Engineer: A tryptophan is the most distinctive residue at this site on our target, a rhodanese-like domain-containing protein from the Terrabacteria group.

The target sequence is: MLASYEEVKATVEQQANASAVLIDSRSHDRYAGKVEPIDRIAGHIPGAVNYFWKEGLTDGTFKDSDMQRERFAAMNIDQPVIVYCGSGITATPNYIALKQAGYQHVKLYAGSYSDWISYPDNSVE

The starting design, a 79-residue minibinder with four helices, is: SFKKFAELEIKLIDVIIDAAKKKEHRKKLRKLRKAFKKLRDDPENLDENMKEVLKGFLEVLEGAEDDAEFYDQTKMLTN

What kind of evidence do we have?

Analyst: Every structure and outcome here is computed by a predictive model, and none comes from a binding measurement.

Engineer: What do K75Q and L77E do in the binder's fourth helix?

Analyst: They lower predicted affinity, so the starting design remains the current lead. Binder Lys75 only grazes target Ile38, while Leu77 makes a backbone-to-backbone hydrogen bond with target Ile89. The mutant cannot be placed reliably on the target. A new charge near that isoleucine may be unwelcome, but either mutation could be responsible.

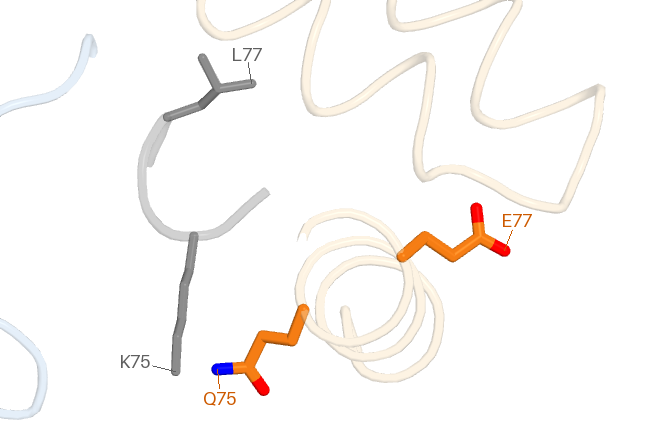
L77E and K75Q are overlaid on the earlier pose, with old side chains gray and new ones orange; target residues, blue in other close-ups, are too distant to appear. These views use one predicted model apiece and draw its polar contacts as dashes; the text goes by what most predictions agree on, which may be fewer bonds.

Engineer: How about L46I in helix 3, with N79E at the C-terminus?

Analyst: Predicted affinity is about the same, and neither is kept. Binder Leu46 brushes target Met1 and Tyr95; isoleucine brushes only Tyr95. Binder Asn79 hydrogen-bonds to target Arg30, Gly86, Ser87 and Ser114, whereas glutamate has just a backbone hydrogen bond to Arg30 and retains packing against target Ile38. That polar network may be dispensable, or a new hydrogen bond from binder Asp47 to target Tyr95 may compensate.

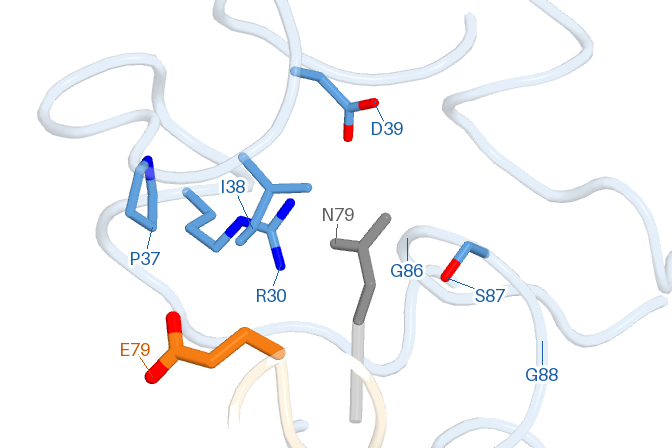
N79E is shown with target Arg30, Ile38, Gly86 and Ser87.

Engineer: And N79E paired with F2W in helix 1?

Analyst: This leaves predicted affinity essentially level, so the current lead stays. Binder Trp2 keeps phenylalanine's contacts with target Met1 and Leu2 and also reaches Leu108. Binder Glu79 now forms a salt bridge with target Arg30, though most of asparagine's hydrogen bonds disappear. Added contacts need not bring a net gain.

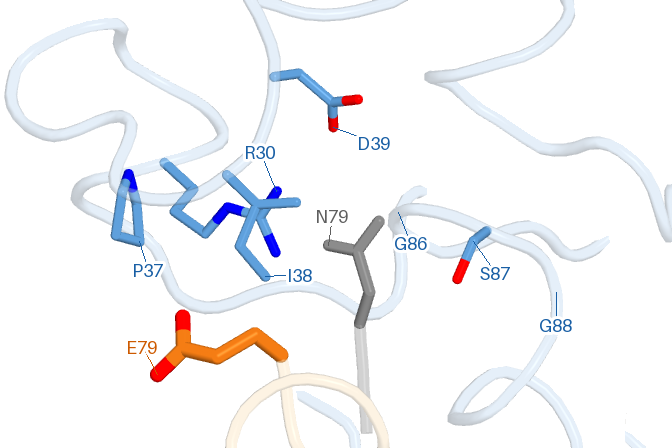
N79E appears beside target Arg30, Pro37, Ile38 and Asp39.

Engineer: What happens with A6I in helix 1 and L54K in helix 3?

Analyst: Predicted affinity is much lower. Binder Ala6 has no stable target contact, but Leu54 nestles against target Phe62, Pro93 and Ile96. No dependable bound arrangement emerges for the mutant. Burying lysine's charge in that hydrophobic patch is a likely cause, although A6I may contribute.

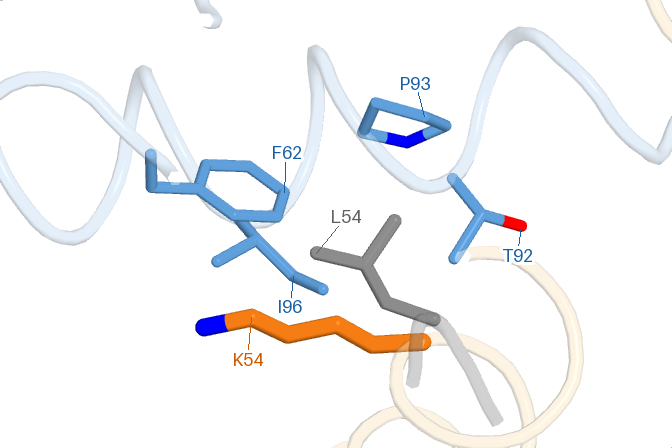
L54K is drawn with target Phe62, Thr92, Pro93 and Ile96.

Engineer: What about L54Y together with F36Y in helix 2?

Analyst: That mutant has lower predicted affinity, and its placement is uncertain. In the current lead, binder Phe36 rests on target Ile89, so both mutations introduce hydroxyls at nonpolar contacts. Tyrosine may also be too bulky for the space binder Leu54 fills.

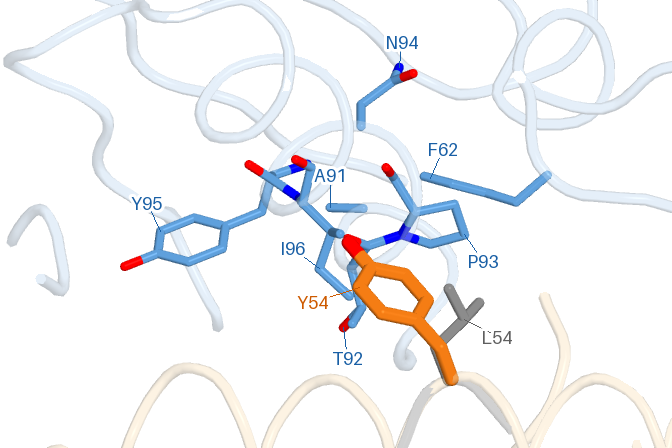
L54Y is overlaid on the earlier pose near target Phe62, Pro93 and Ile96.

Engineer: How does E62R in helix 3 fare with N79L?

Analyst: Predicted affinity is much higher, and this mutant becomes the current lead. Binder Glu62 has no lasting contact, and arginine just skims target Gly60. Binder Leu79 gives up asparagine's hydrogen bonds but still lies against target Ile38. Elsewhere, binder Leu46 settles onto target Met1 and Leu2, and binder Phe2 trades target Met1 for Ala110. Leucine may suit its isoleucine neighbour because it costs less to remove from water, but the charge reversal could matter too.

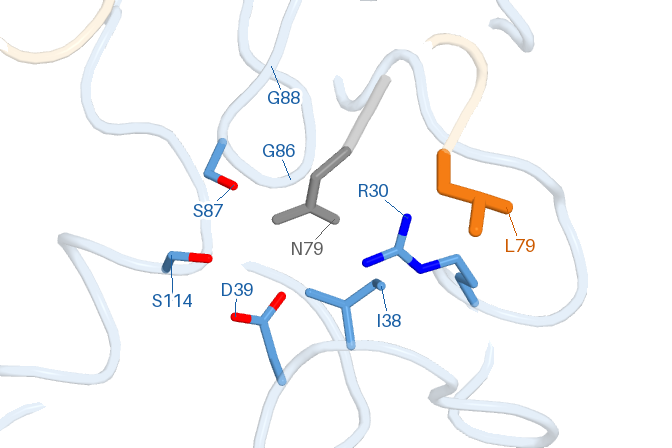
N79L is shown among target Arg30, Ile38, Ser87 and Ser114.

Engineer: On that background, what does L61I do in helix 3?

Analyst: It lowers predicted affinity sharply. Binder Leu61 leans on target Trp53, and isoleucine fails to hold that contact. Binder Phe2, Leu46 and Val53 also lose their packing against target Ala110, Leu2 and Thr92, respectively. Isoleucine is similarly hydrophobic but branches closer to the backbone, which suggests that shape matters beside the tryptophan.

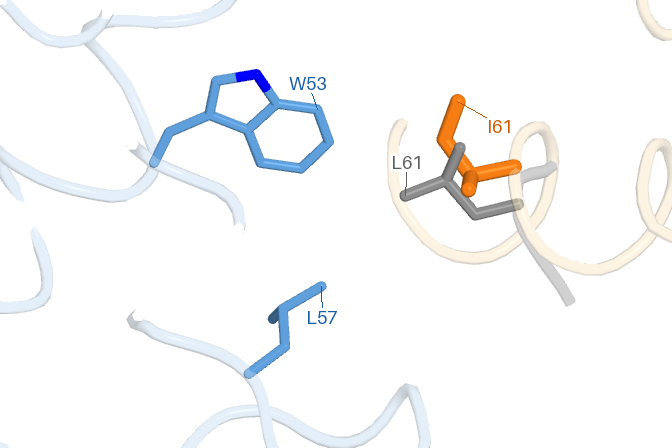
L61I appears with target Trp53 and Leu57.

Engineer: And D47E, near the start of that helix?

Analyst: The mutant's predicted affinity is far lower. In the current lead, binder Asp47 packs against and hydrogen-bonds to target Tyr95 while forming a salt bridge with target Lys99. Glutamate keeps the bridge but loses the tyrosine, and the same outlying contacts vanish as with L61I. The extra methylene probably puts the carboxylate out of position to serve both partners.

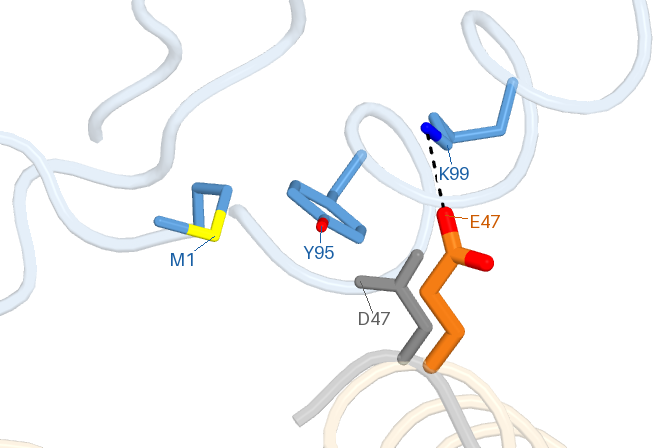
D47E is drawn with target Met1, Tyr95 and Lys99.

Engineer: What comes of F2M with M50S in helix 3?

Analyst: Much lower predicted affinity, with no trustworthy model of the complex. Binder Phe2 normally contacts target Leu2 and Ala110, and binder Met50 spans target Thr92, Tyr95 and Leu108. Small, polar serine would plausibly leave that surface uncovered, though losing the aromatic ring at binder position 2 may also cost something.

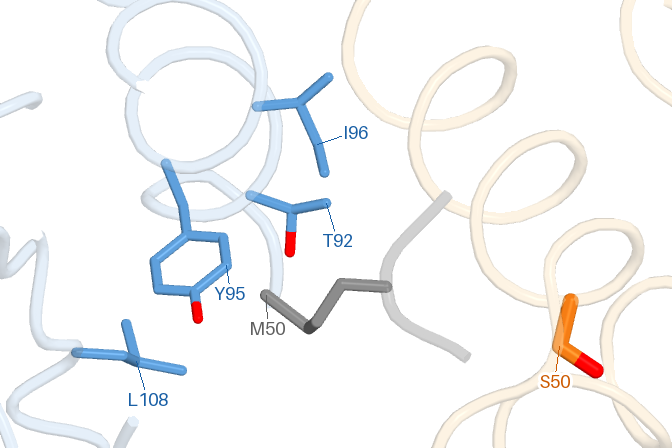
M50S is overlaid on the earlier pose beside target Thr92, Tyr95, Ile96 and Leu108.

Engineer: How about E9N in helix 1 and N49H in helix 3?

Analyst: Predicted affinity is higher, so both join the current lead. Binder Glu9 only grazes the target's Ser87, Gly88 and Ile89 loop, whereas asparagine packs against Gly88. Binder position 49 has no persistent contact before or after, and binder Thr78 gains a backbone hydrogen bond to target Trp53. A shorter, neutral side chain may fit the loop better, but neither mutation is tested alone.

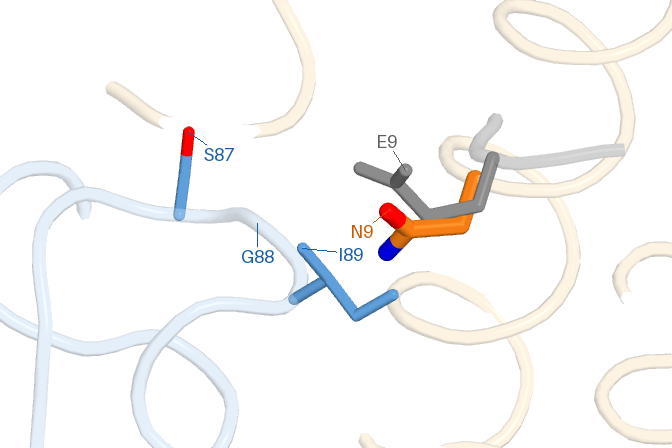
E9N is shown next to target Ser87, Gly88 and Ile89.

Engineer: What do L32D in helix 2 and E65W in helix 3 give?

Analyst: They give far lower predicted affinity. Binder Leu32 sits against target Ile89, while binder Glu65 has no regular partner. The mutant's binding mode is unresolved. Aspartate would put a charge against a hydrophobic side chain and might disturb the binder's own core; the new tryptophan's part is unclear.

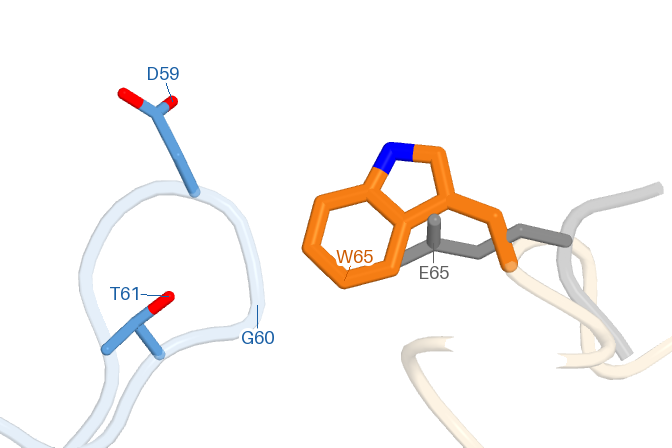
E65W is overlaid on the earlier pose near target Asp59, Gly60 and Thr61.

Engineer: And L54E with L61D?

Analyst: Predicted affinity falls steeply, and the mutant finds no convincing position on the target. Binder Leu54 covers target Phe62, Pro93 and Ile96, and binder Leu61 covers target Trp53. Carboxylates would probably have to shed water at both patches with little in return.

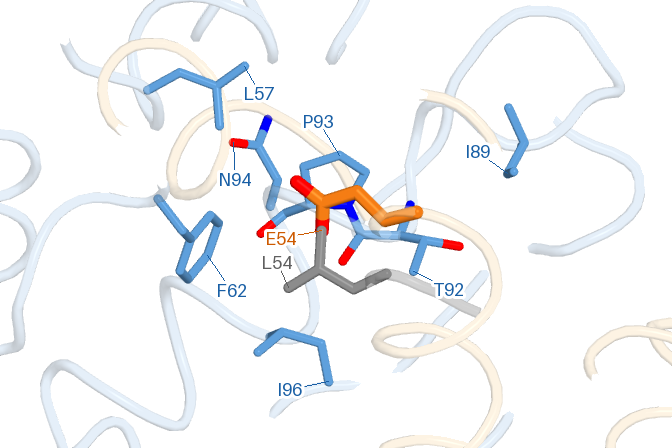
L54E is overlaid on the earlier pose with target Leu57, Phe62, Pro93 and Ile96.

Engineer: What is the effect of D47L and F57M, both in helix 3?

Analyst: Together they make predicted affinity much lower. Binder Leu47 touches target Ile96 but forfeits aspartate's bonds to target Tyr95 and Lys99. Binder Met57 retains phenylalanine's contacts with target Trp53, Ile89 and Pro93 and adds Thr90. Elsewhere on the binder, Phe2 and Met50 gain packing while Asn9 and Leu46 lose it. Given D47E, losing the aspartate is a plausible cause, but methionine may also be a poor substitute for the ring.

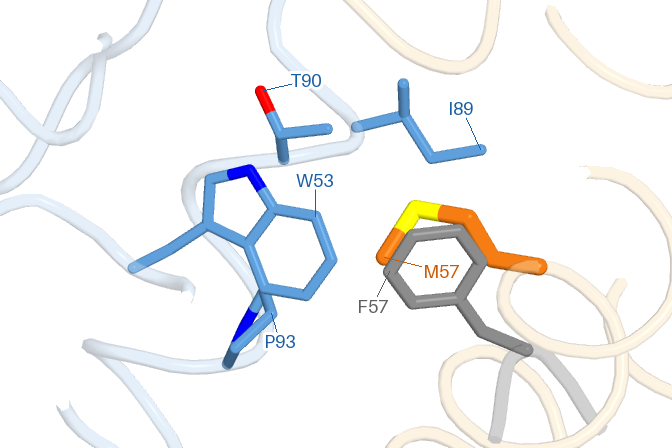
F57M appears among target Trp53, Ile89, Thr90 and Pro93.

Engineer: What does F5Y do in helix 1?

Analyst: It raises predicted affinity and is carried into the current lead. Binder Phe5 lies against target Gly88 and Ala110. Tyrosine preserves that packing, extends it to target Ser87 and hydrogen-bonds to the backbone of Gly88. The gain belongs to this mutation alone, probably because the hydroxyl finds a polar partner while the ring keeps its contacts.

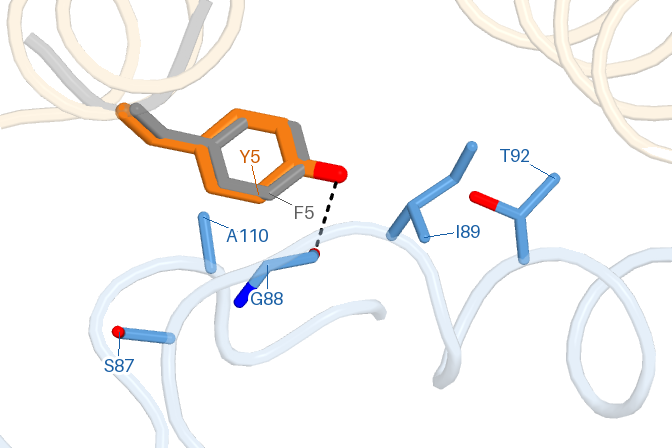
F5Y is drawn with target Ser87, Gly88 and Ala110.

Engineer: How does L61N compare?

Analyst: Its predicted affinity is far lower. Binder Asn61 still touches target Trp53, but a polar amide is presumably a poorer partner for the ring than leucine. Among other shifts, binder Asp47 loses its hydrogen bond to target Tyr95, binder Tyr5 gains one to target Thr92, and binder Glu65 forms a salt bridge with target Lys54. These mixed changes do not by themselves explain so large a drop.

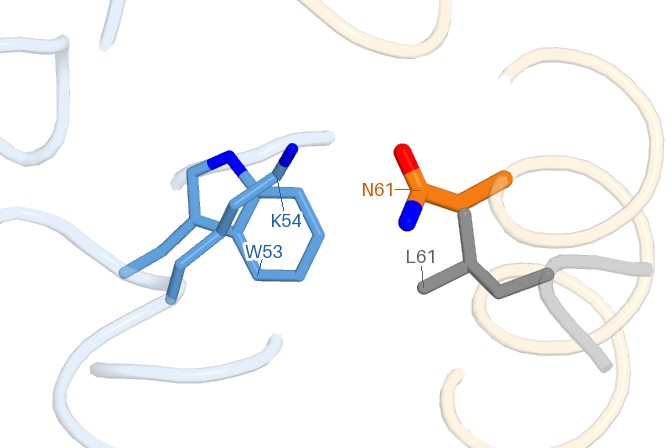
L61N is shown beside target Trp53 and Lys54.

Engineer: What about L58P in helix 3 with L79M?

Analyst: Predicted affinity is much lower, so the current lead stands. Binder Leu58 contacts target Leu57, and binder Leu79 contacts target Ile38; the mutant's contacts cannot be assigned with confidence. Proline lacks the backbone amide hydrogen a helix needs and likely distorts this one, leaving methionine's effect unknown.

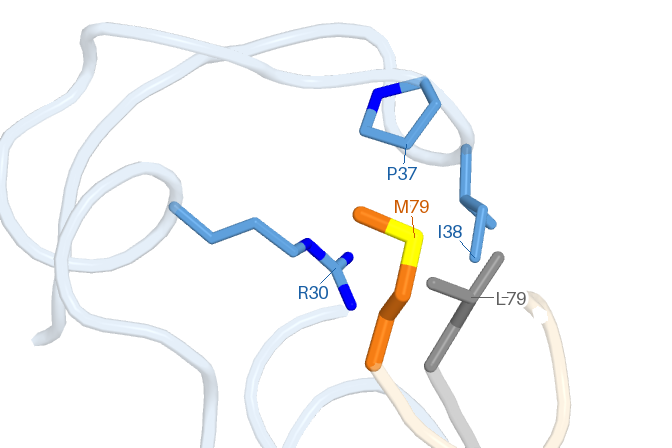
L79M appears with target Arg30, Pro37 and Ile38.

Engineer: Which design comes out best overall?

Analyst: The one carrying F5Y, E9N, N49H, E62R and N79L. Its predicted affinity is much higher than the starting design's, and its interface is confidently modelled.

Its sequence is: SFKKYAELNIKLIDVIIDAAKKKEHRKKLRKLRKAFKKLRDDPENLDEHMKEVLKGFLEVLRGAEDDAEFYDQTKMLTL

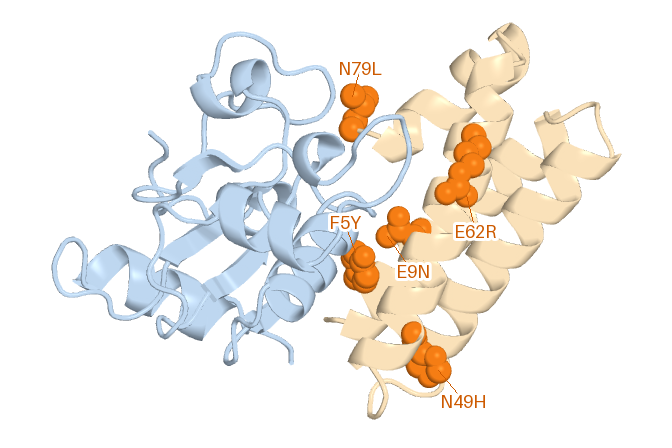
The whole final complex shows the target in pale blue and the binder in pale orange, with side chains that differ from the start as orange spheres.

Engineer: So what does this target want from a binder?

Analyst: The predictions favor a hydrophobic face on binder helix 3, made of Leu46, Met50, Val53, Leu54, Phe57, Leu58 and Leu61. Leucine is preferred at binder position 61, against target Trp53, and apparently at 54, against target Phe62, Pro93 and Ile96. At the edge, binder position 47 favors aspartate, which engages both target Tyr95 and Lys99.

Around that face, the predictions favor binder Tyr5 hydrogen-bonding to the backbone of target Gly88. With support only from paired mutations, they also lean toward an aromatic at binder position 2, neutral Asn9, nonpolar Leu32 and Phe36 on target Ile89, and binder Leu79 on target Ile38, accompanied by binder Arg62. They argue against charged or polar side chains on the hydrophobic patches, proline within helix 3, and even conservative changes of length or branching at binder positions 47 and 61.